Minibinder mutations against an archaeal metallopeptidase

The target was a metallopeptidase family protein from a Candidatus Bathyarchaeota archaeon. Its site combined hydrophobic loop and strand residues with several charged side chains.

Target sequence: MLNIYLQLPIGLGRCYLAEADNTCLKLTRPYESALHESNDFQDIFEIVKLSVKDYLGLERSGLTLHLRDLPVEVGAFHKIGTDIIVLNRRLIDIAVRVGASIAEIKALIFSVLLHEYLHSLGMYREEDVRLLTYKISRRLFGGDHPATILSRVGPWALLNQKSRNAI

Starting minibinder, 74 residues: NEIELTEEIKKKVAEKISKLVKLIGIDSHLDVDYIAFEVAEELGKNSEEIDRIFRRVKKIVKKYIKENGLPYYE

Here is the predicted structure of the unmutated complex.
């Protein structure tokens, strides 16, 4: 059963008006429009939190998103025992430098933040987090969306592919 | 000096991992990048120092985890 009362903070329509089978999901991809219309990291994080609430019925309030320069090998992490998720600014800078599109960059941020948000909810088994990240992304965006692909192959696959092609 | 830094890293890594295992359980995967950054941040005064030592700290974290048979991701 789709959650037909989903309302996103950026003005997307409600799903319940389009209830046909897979057509409802395709017609009401409010998350795809929400991600497209997002303007900053906080907008994307709100979409992540709403998606987890919709899919799992779980939420965590009080989290603060920090954007910091971390070593280039680090994407993001939840500081276990705190209300802080840290996203690596250098990850985004690298994505821009290697020519990722704005849509790909937003998908990258979404995928990374979704993964860490699930950890912040107490999901410490990597297999569970990776599976849920994939399932949620596929439900929201479909199987071919960059966020869904990144949830399977990891964020560095995008950056490595773009780096090779940018030669 | 480098010997003292290495011993300090090993001490901090053991302390951090022991605390995390107690908090999340021995079967829960340890986030190598989180652990390595937290230790590097405690030892470095700025982002340049943290970057300089991060790979060394990360290698020590992975070695400790592997020697103790703990699950992890990075």
């Amino acid at each position: 059963m789709l959650n037909i009362y989903l309302q996103l903070p950026i003005g997307l329509g409600r799903c319940y008006l389009a209830e046909a089978d897979n057509t409802c999901l395709k017609l009401t991809r409010p998350y795809e429009s929400a991600l497209h219309e997002s303007n900053d990291f906080q907008d994307i994080f709100e979409i992540v939190k709403l998606s987890v609430k919709d899919y799992l019925g779980l939420e965590r309030s009080g989290l603060t998103l920090h954007l910091r320069d971390l070593p280039v090998e680090v994407g993001a992490f939840h500081k276990i025992g705190t209300d802080i998720i840290v996203l690596n600014r250098r990850l985004i800078d690298i994505a821009v430098r290697v020519g990722a599109s704005i849509a790909e960059i937003k998908a990258l941020i979404f995928s990374v933040l979704l993964h860490e948000y699930l950890h912040s909810l107490g999901m410490y088994r990597e297999e569970d987090v990776r599976l849920l990240t994939y399932k949620i992304s596929r439900r929201l965006f479909g199987g071919d969306h960059p966020a869904t692909i990144l949830s399977r192959v990891g964020p560095w696959a995008l950056l490595n592919q773009k780096s090779r092609n940018a030669i | 000096n480098e010997i003292e830094l290495t011993e300090e890293i090993k001490k901090k890594v053991a302390e951090k991992i022991s605390k995390l295992v107690k908090l999340i359980g021995i079967d829960s995967h340890l986030d190598v990048d989180y652990i390595a950054f937290e230790v590097a941040e405690e030892l470095g005064k700025n982002s340049e120092e943290i970057d300089r030592i991060f790979r060394r700290v990360k290698k020590i974290v992975k070695k400790y985890i592997k020697e103790n048979g703990l699950p992890y991701y990075e």

None of these binders was made or assayed, so all structures and binding effects are predictions. Each mutant was built on the running best, initially the starting design. Mutations always refer to the binder.

1. Tyr34Leu/Glu38Thr/Lys58Pro. In helix 2, Tyr34 lay against target Phe77, Lys79 and Ile80 and hydrogen-bonded to the Ile80 backbone, while Glu38 paired with Lys79. Lys58 grazed target Glu73. This mutant was predicted to bind far less tightly than the running best. It had no reliable pose, perhaps reflecting the lost ring or a proline disrupting helix 3.

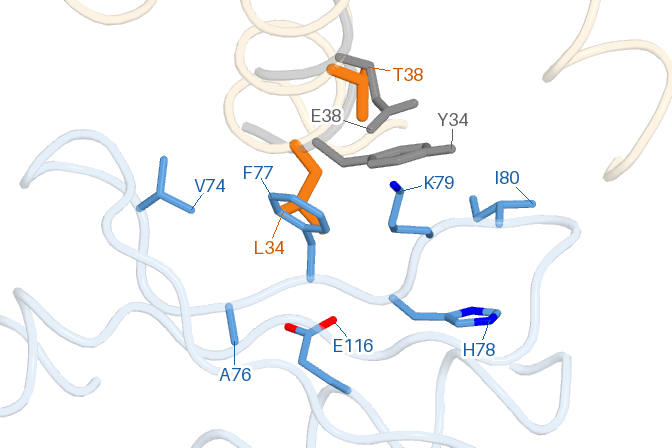
Tyr34Leu/Glu38Thr on the earlier pose near target Phe77, Lys79 and Ile80, with old side chains gray, new ones orange and target residues blue. Each close-up shows one of several predicted models, with close polar atoms joined by dashes; the text counts only contacts that most of the models share.

2. Asp31Ala/Glu41Asp. Loop residue Asp31 sat near the like-charged target Glu116, and Glu41 in helix 2 formed a salt bridge with target Arg68. Predicted effect on affinity: strongly detrimental. The binder could not be placed with confidence. The shorter aspartate may have reached Arg68 poorly.

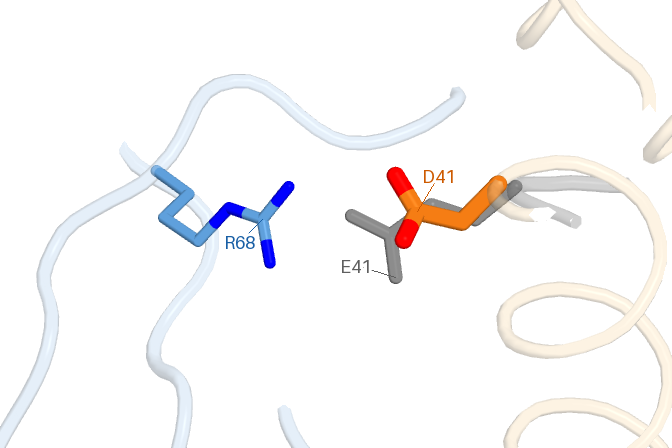
Glu41Asp on the earlier pose, beside target Arg68.

3. Leu23Phe/Glu38Lys/Phe54Tyr. Leu23 in helix 1 touched target Ile80, Glu38 paired with target Lys79, and Phe54 in helix 3 covered target Pro71, Glu73 and Val74. The computed call was that binding fell sharply. No dependable pose emerged, though lysine facing Lys79 would plausibly be repelled.

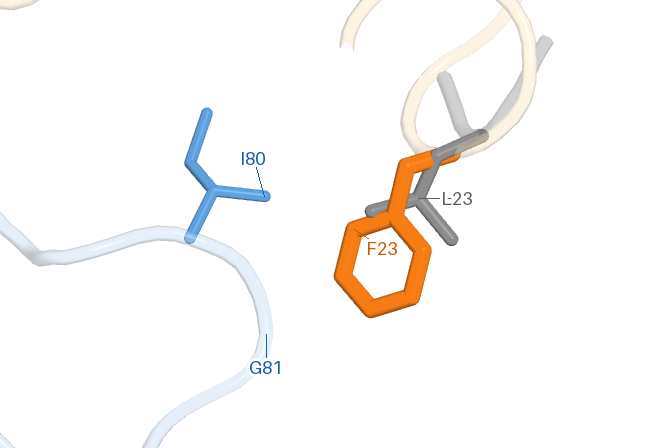
Leu23Phe on the earlier pose, with target Ile80 and Gly81.

4. Asp31Asn/Tyr34His/Glu41Leu/Tyr73Met. Asp31 neighbored target Glu116, Tyr34 met the target's Phe77–Ile80 stretch, and Glu41 paired with its Arg68. The binder's Tyr73 hydrogen-bonded to target His119 and touched Glu126. The mutant was expected to bind much more weakly than the running best. Its placement was uncertain; losing a salt bridge and two tyrosines may have removed too much.

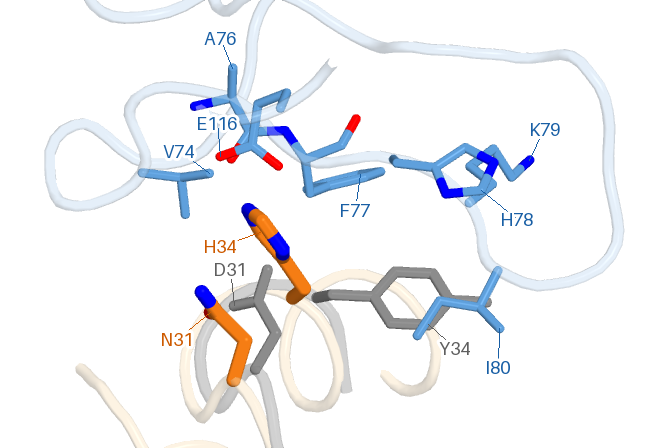
Tyr34His/Asp31Asn on the earlier pose, with target Phe77, Ile80 and Glu116.

5. Ser28Ala/Tyr34Arg/Phe37Met/Glu38Ser. Ser28 touched target Tyr124, while Tyr34 and Glu38 shared target Lys79. Phe37 in helix 2 nestled among target Arg68, Leu70, Pro71 and Phe77. Modelled effect on affinity: severely detrimental. The new contacts were unresolved, but adding a positive charge and removing a negative one near Lys79 probably hurt.

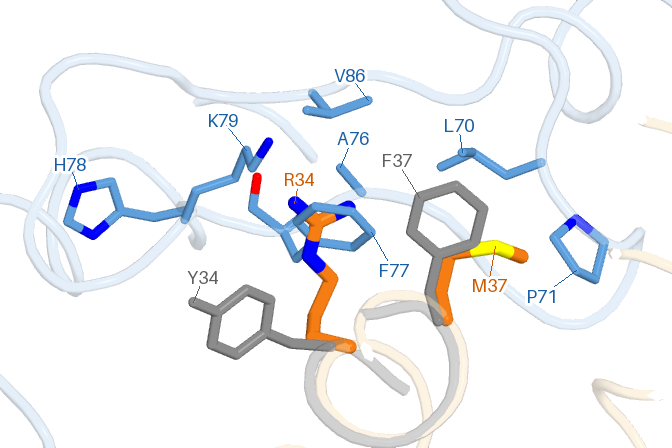
Tyr34Arg/Phe37Met on the earlier pose, with target Leu70, Phe77 and Lys79.

6. Leu20Tyr/Phe37Lys/Asp51Glu/Phe54Ile. Leu20 rested on target Ile80, both phenylalanines met target Pro71, and Asp51 formed a salt bridge with target Arg90. The prediction put binding far down. There was no trustworthy pose. Burying lysine in a largely hydrophobic patch was one likely cost.

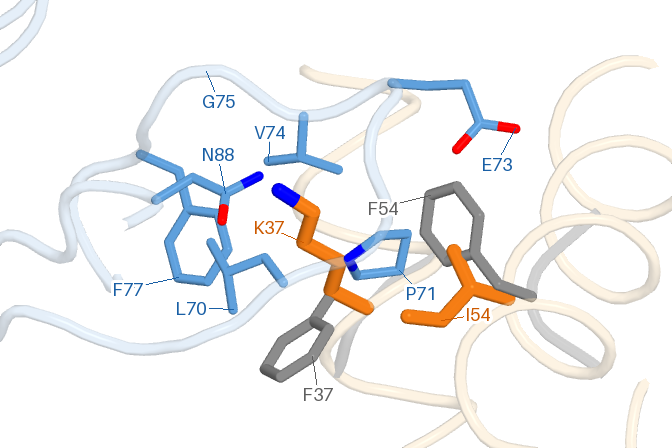
Phe37Lys/Phe54Ile on the earlier pose, with target Pro71, Val74 and Phe77.

7. Leu20Ala/Ser28Asp/Phe37Gln/Glu38Asp. The original residues met target Ile80, Tyr124, the Leu70–Pro71–Phe77 patch and Lys79, respectively. This mutant was predicted to hold the target far less tightly than the running best. It found no convincing placement, possibly because alanine and glutamine offered too little nonpolar surface.

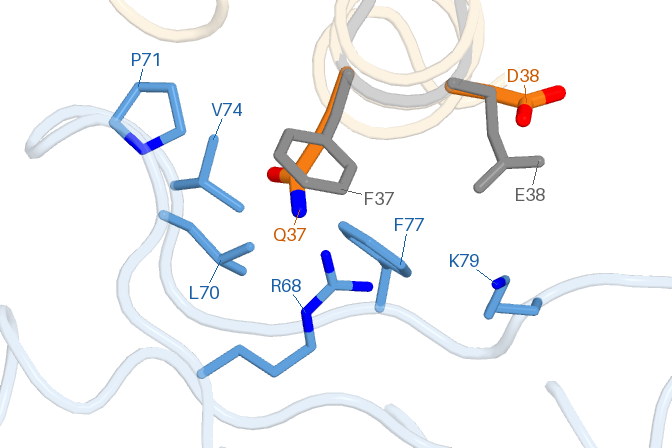
Phe37Gln/Glu38Asp on the earlier pose, with target Leu70, Phe77 and Lys79.

8. Leu23Ala/Phe37Gln/Arg55Tyr. Leu23 touched target Ile80, Phe37 occupied the patch around target Phe77, and Arg55 paired with target Glu73. Expected effect on affinity: strongly detrimental. The pose was undetermined, and lost hydrophobic packing was again a plausible cause. The starting design remained the running best.

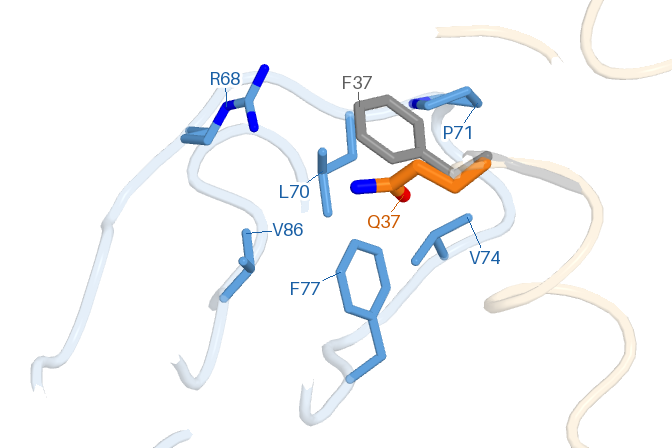
Phe37Gln on the earlier pose, with target Leu70, Pro71 and Phe77.

9. Leu30Met/Asp31Ser/Asp33Asn/Phe37Val. Leu30 had no stable contact, Asp31 lay near target Glu116, Asp33 touched target Val74, and Phe37 filled its patch. The computed call was that binding rose, and this mutant became the running best. The binder shifted, placing Val37 on target Val74 and Phe77, while the other new residues made no lasting contacts. Binder Glu41, Ser47 and Ile50 picked up target Leu70, Arg90 and Pro71, respectively, and binder His29 lost its backbone hydrogen bond to target Tyr124. Relieving repulsion with Glu116 may have helped, although removing that charge had not rescued mutants 2 or 4.

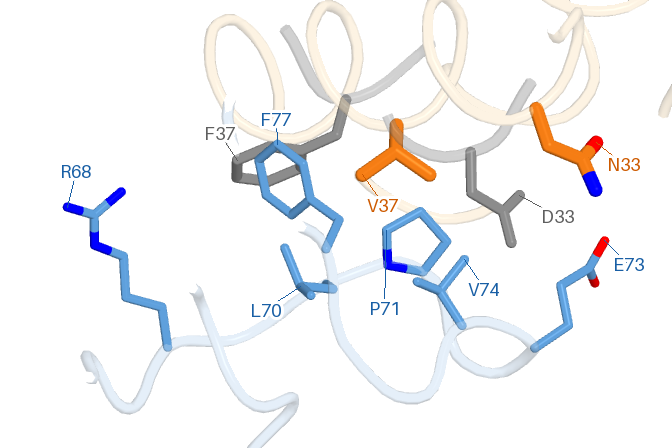
Phe37Val/Asp33Asn with target Pro71, Val74 and Phe77.

10. Ser28Ile/Glu38Arg/Ala40Asn/Ile50Val. Ser28 now lacked a stable contact, Glu38 and Ala40 only brushed target Lys79 and Pro71, and Ile50 in helix 3 lay on target Asp69, Leu70 and Pro71. The mutant was expected to bind far less tightly than the running best. No reliable pose resulted. Arginine near Lys79 and reduced packing at position 50 were both possible causes.

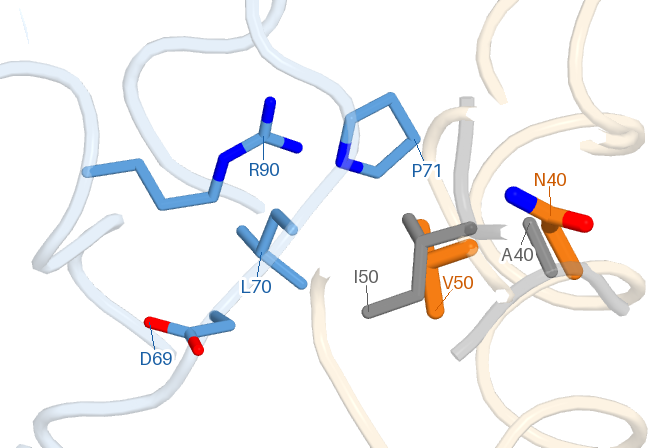
Ile50Val/Ala40Asn on the earlier pose, with target Asp69, Leu70 and Pro71.

11. Ile50Leu/Tyr72Phe. Ile50 contacted the target's Asp69–Pro71 loop, and binder Tyr72 had no regular partner. Predicted effect on affinity: beneficial, and both mutations were kept. Leu50 retained the same partners, and Phe72 made no lasting contact. Binder Ile24 and Met30 gained packing on target Ile80, while binder Tyr73 lost hydrogen bonds to the target backbone. Leucine may have fitted the loop better, but neither mutation was tried alone.

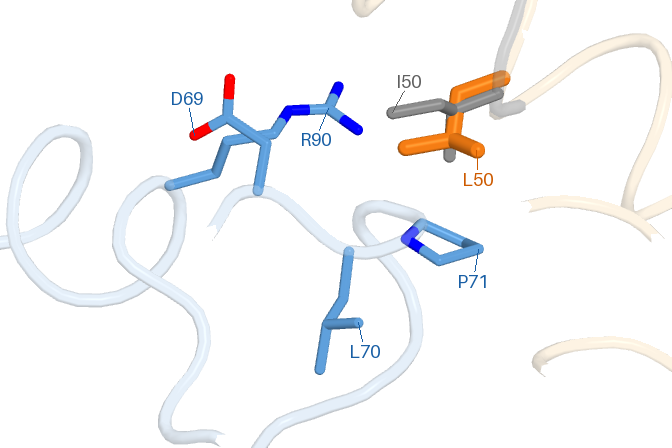
Ile50Leu with target Asp69, Leu70, Pro71 and Arg90.

12. Tyr34Val/Ala40Thr. Tyr34 lay on target Phe77 and Ile80 and hydrogen-bonded to the latter's backbone, while Ala40 grazed target Pro71. The modelled call was that binding went down. Val34 only skimmed target Phe77, His78 and Ile80, and Thr40 had no stable contact. Valine was probably too short to replace the ring, and both new residues are β-branched, which helices tend to disfavor.

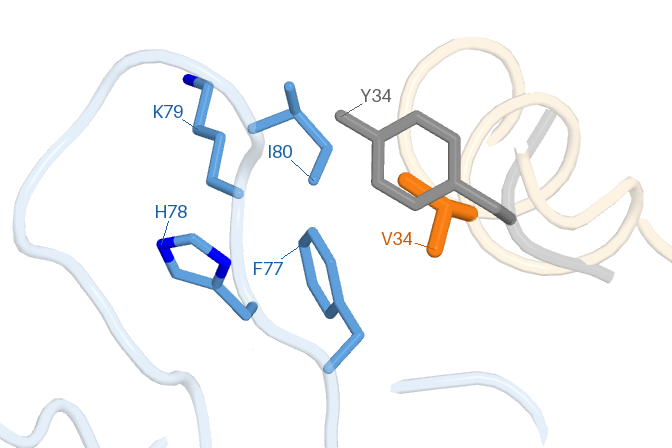
Tyr34Val with target Phe77, His78, Lys79 and Ile80.

13. Ile24Leu/Val37Phe/Arg55Leu. Ile24 touched target Ile80 and Tyr124, Val37 touched target Val74 and Phe77, and Arg55 no longer had a steady partner. The mutant was predicted to bind more tightly than the running best and replaced it. In a shifted pose, Leu24 met target Ile80 and Gly81, Phe37 regained target Arg68, Leu70 and Pro71 alongside Phe77, and Leu55 leaned on target Glu73. Binder Tyr34 gained target Lys79 but lost its hydrogen bond to Ile80. The restored ring likely filled the patch better, though the leucines may also have contributed.

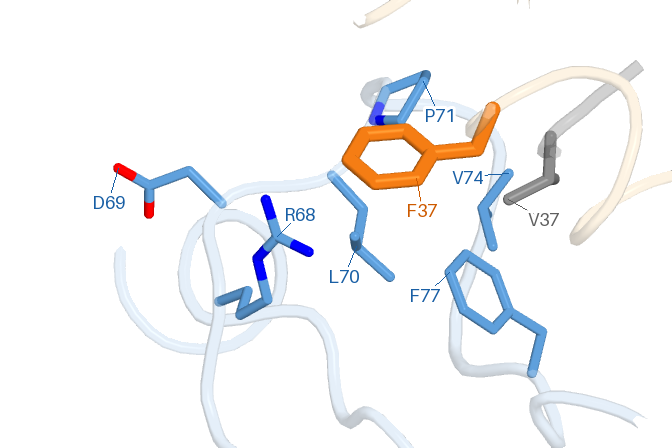
Val37Phe with target Arg68, Leu70, Pro71 and Phe77.

14. Asn33Ser/Glu41Gln/Leu50Arg. Asn33 touched target Val74 and Phe77, Glu41 paired with target Arg68, and Leu50 rested on target Pro71. Computed effect on affinity: strongly detrimental. Ser33 kept both partners, but Gln41 scarcely reached Arg68 and Arg50 held no contact. The lost salt bridge and hydrophobic packing were the likelier causes.

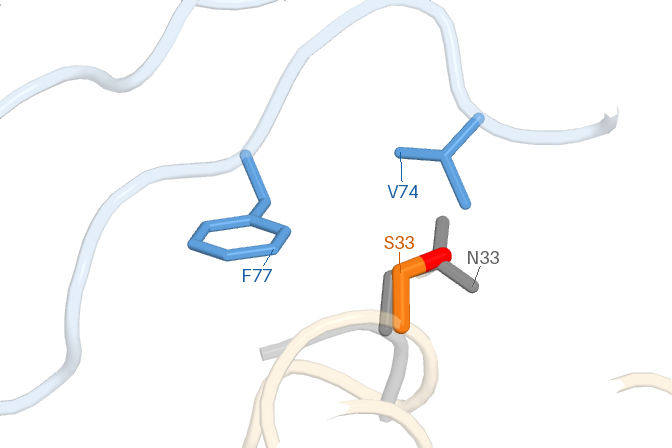
Asn33Ser with target Val74 and Phe77.

15. Leu24Met/Glu41Trp/Asp51Glu/Tyr73Thr. Leu24 met target Ile80 and Gly81, and Glu41 paired with target Arg68. Asp51 engaged target Arg90 and the Val72 backbone, while binder Tyr73 lay on target His119 and Tyr124. The prediction had binding steeply down. No credible pose remained, perhaps because a salt bridge and an aromatic contact were disturbed together.

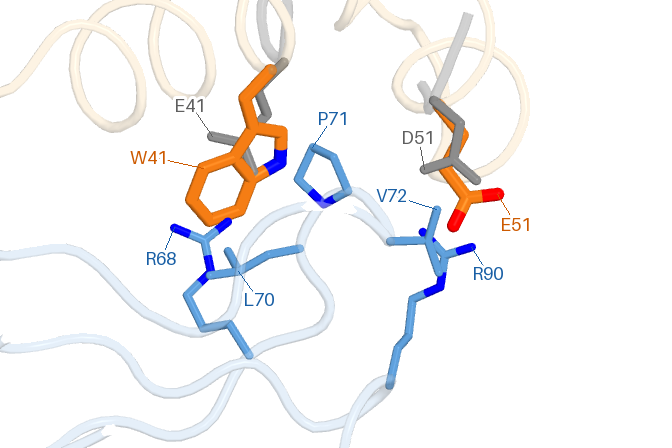
Glu41Trp/Asp51Glu on the earlier pose, with target Arg68, Val72 and Arg90.

16. His29Met/Tyr34Asn/Glu41Lys. His29 touched target Tyr124, Tyr34 covered target Phe77, Lys79 and Ile80, and Glu41 paired with target Arg68. The mutant was expected to bind much less tightly than the running best. Met29 kept its partner, and Asn34 lost Lys79 but hydrogen-bonded to the Ile80 backbone. Lys41 sat close to Arg68, probably turning attraction into repulsion.

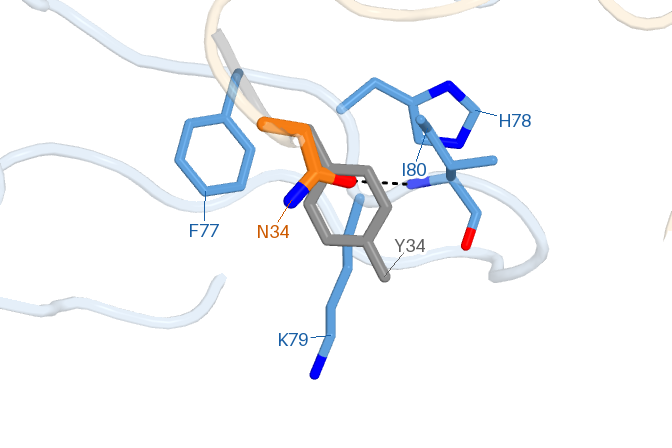
Tyr34Asn with target Phe77, Lys79 and Ile80.

17. Lys63Glu/Glu74Asp. Neither Lys63 in helix 3 nor the binder's terminal Glu74 had a stable target contact. Predicted effect on affinity: strongly detrimental. Glu63 stayed off the interface, and Asp74 only brushed target His119 and Glu126. These contacts did not explain the loss.

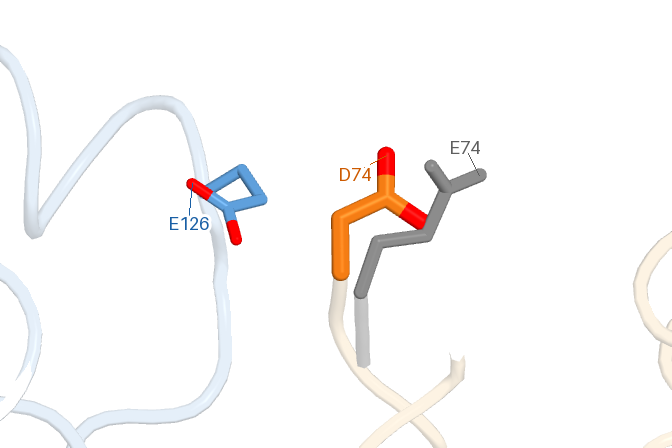
Glu74Asp with target Glu126.

18. Ser18Asn/Ile65Leu/Glu74Asp. Ser18 in helix 1, Ile65 in helix 3 and Glu74 all lacked persistent target contacts. The computed call was that binding went up, and all three mutations were kept. The new residues also stayed off the interface, leaving the gain unexplained. Because Glu74Asp appeared here too, Lys63Glu was the likelier liability in mutant 17.

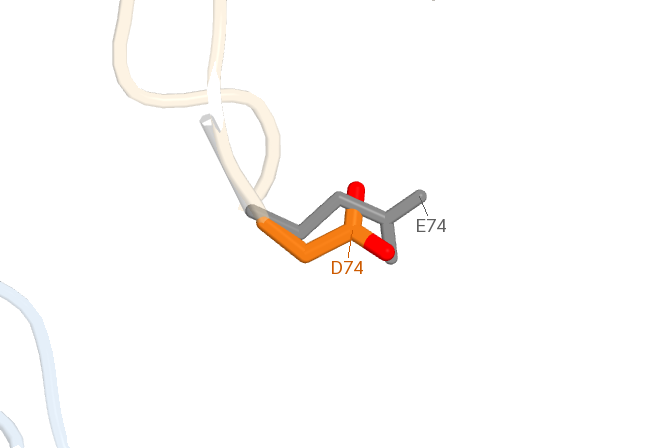
Glu74Asp, with no target residue near enough to be drawn.

Mutant 18 was the best design overall and was predicted to bind far better than the start, with a confidently modelled interface. It carried Ser18Asn/Ile24Leu/Leu30Met/Asp31Ser/Asp33Asn/Ile50Leu/Arg55Leu/Ile65Leu/Tyr72Phe/Glu74Asp.

Final sequence: NEIELTEEIKKKVAEKINKLVKLLGIDSHMSVNYIAFEVAEELGKNSEELDRIFLRVKKIVKKYLKENGLPFYD

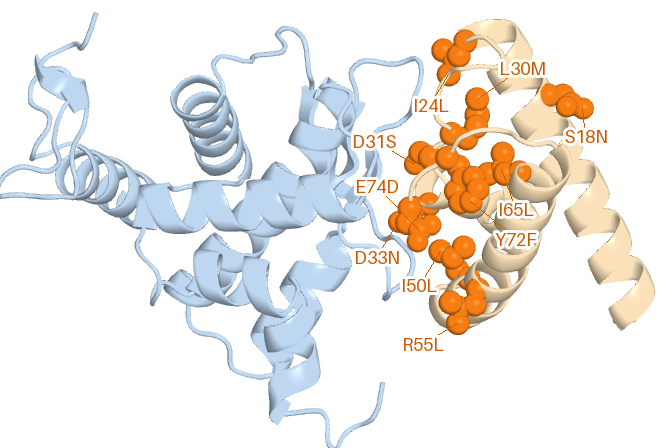
The final complex, with the target pale blue, the binder pale orange and side chains that differ from the start as orange spheres.

The predictions favored a binder with an aromatic center: Tyr34 against target Phe77, Lys79 and Ile80, Phe37 against target Leu70, Pro71 and Phe77, and Phe54 over target Pro71 and Val74. Valine was also accommodated at position 37. Around that center they favored leucines at binder positions 20 and 24 for target Ile80, at 50 for target Pro71 and at 55 beside target Glu73, with neutral polar residues at 31 and 33. Binder Glu41 and Asp51 supplied acids for target Arg68 and Arg90, binder Lys58 paired with target Glu73, and binder Tyr73 covered target His119 and Tyr124.

The predictions disfavored mutants that replaced binder Tyr34 or Glu41, put a polar or charged residue at 37, or placed a positive charge at 38 or 50. Every mutant combined several changes, so these preferences for single positions remain inferences.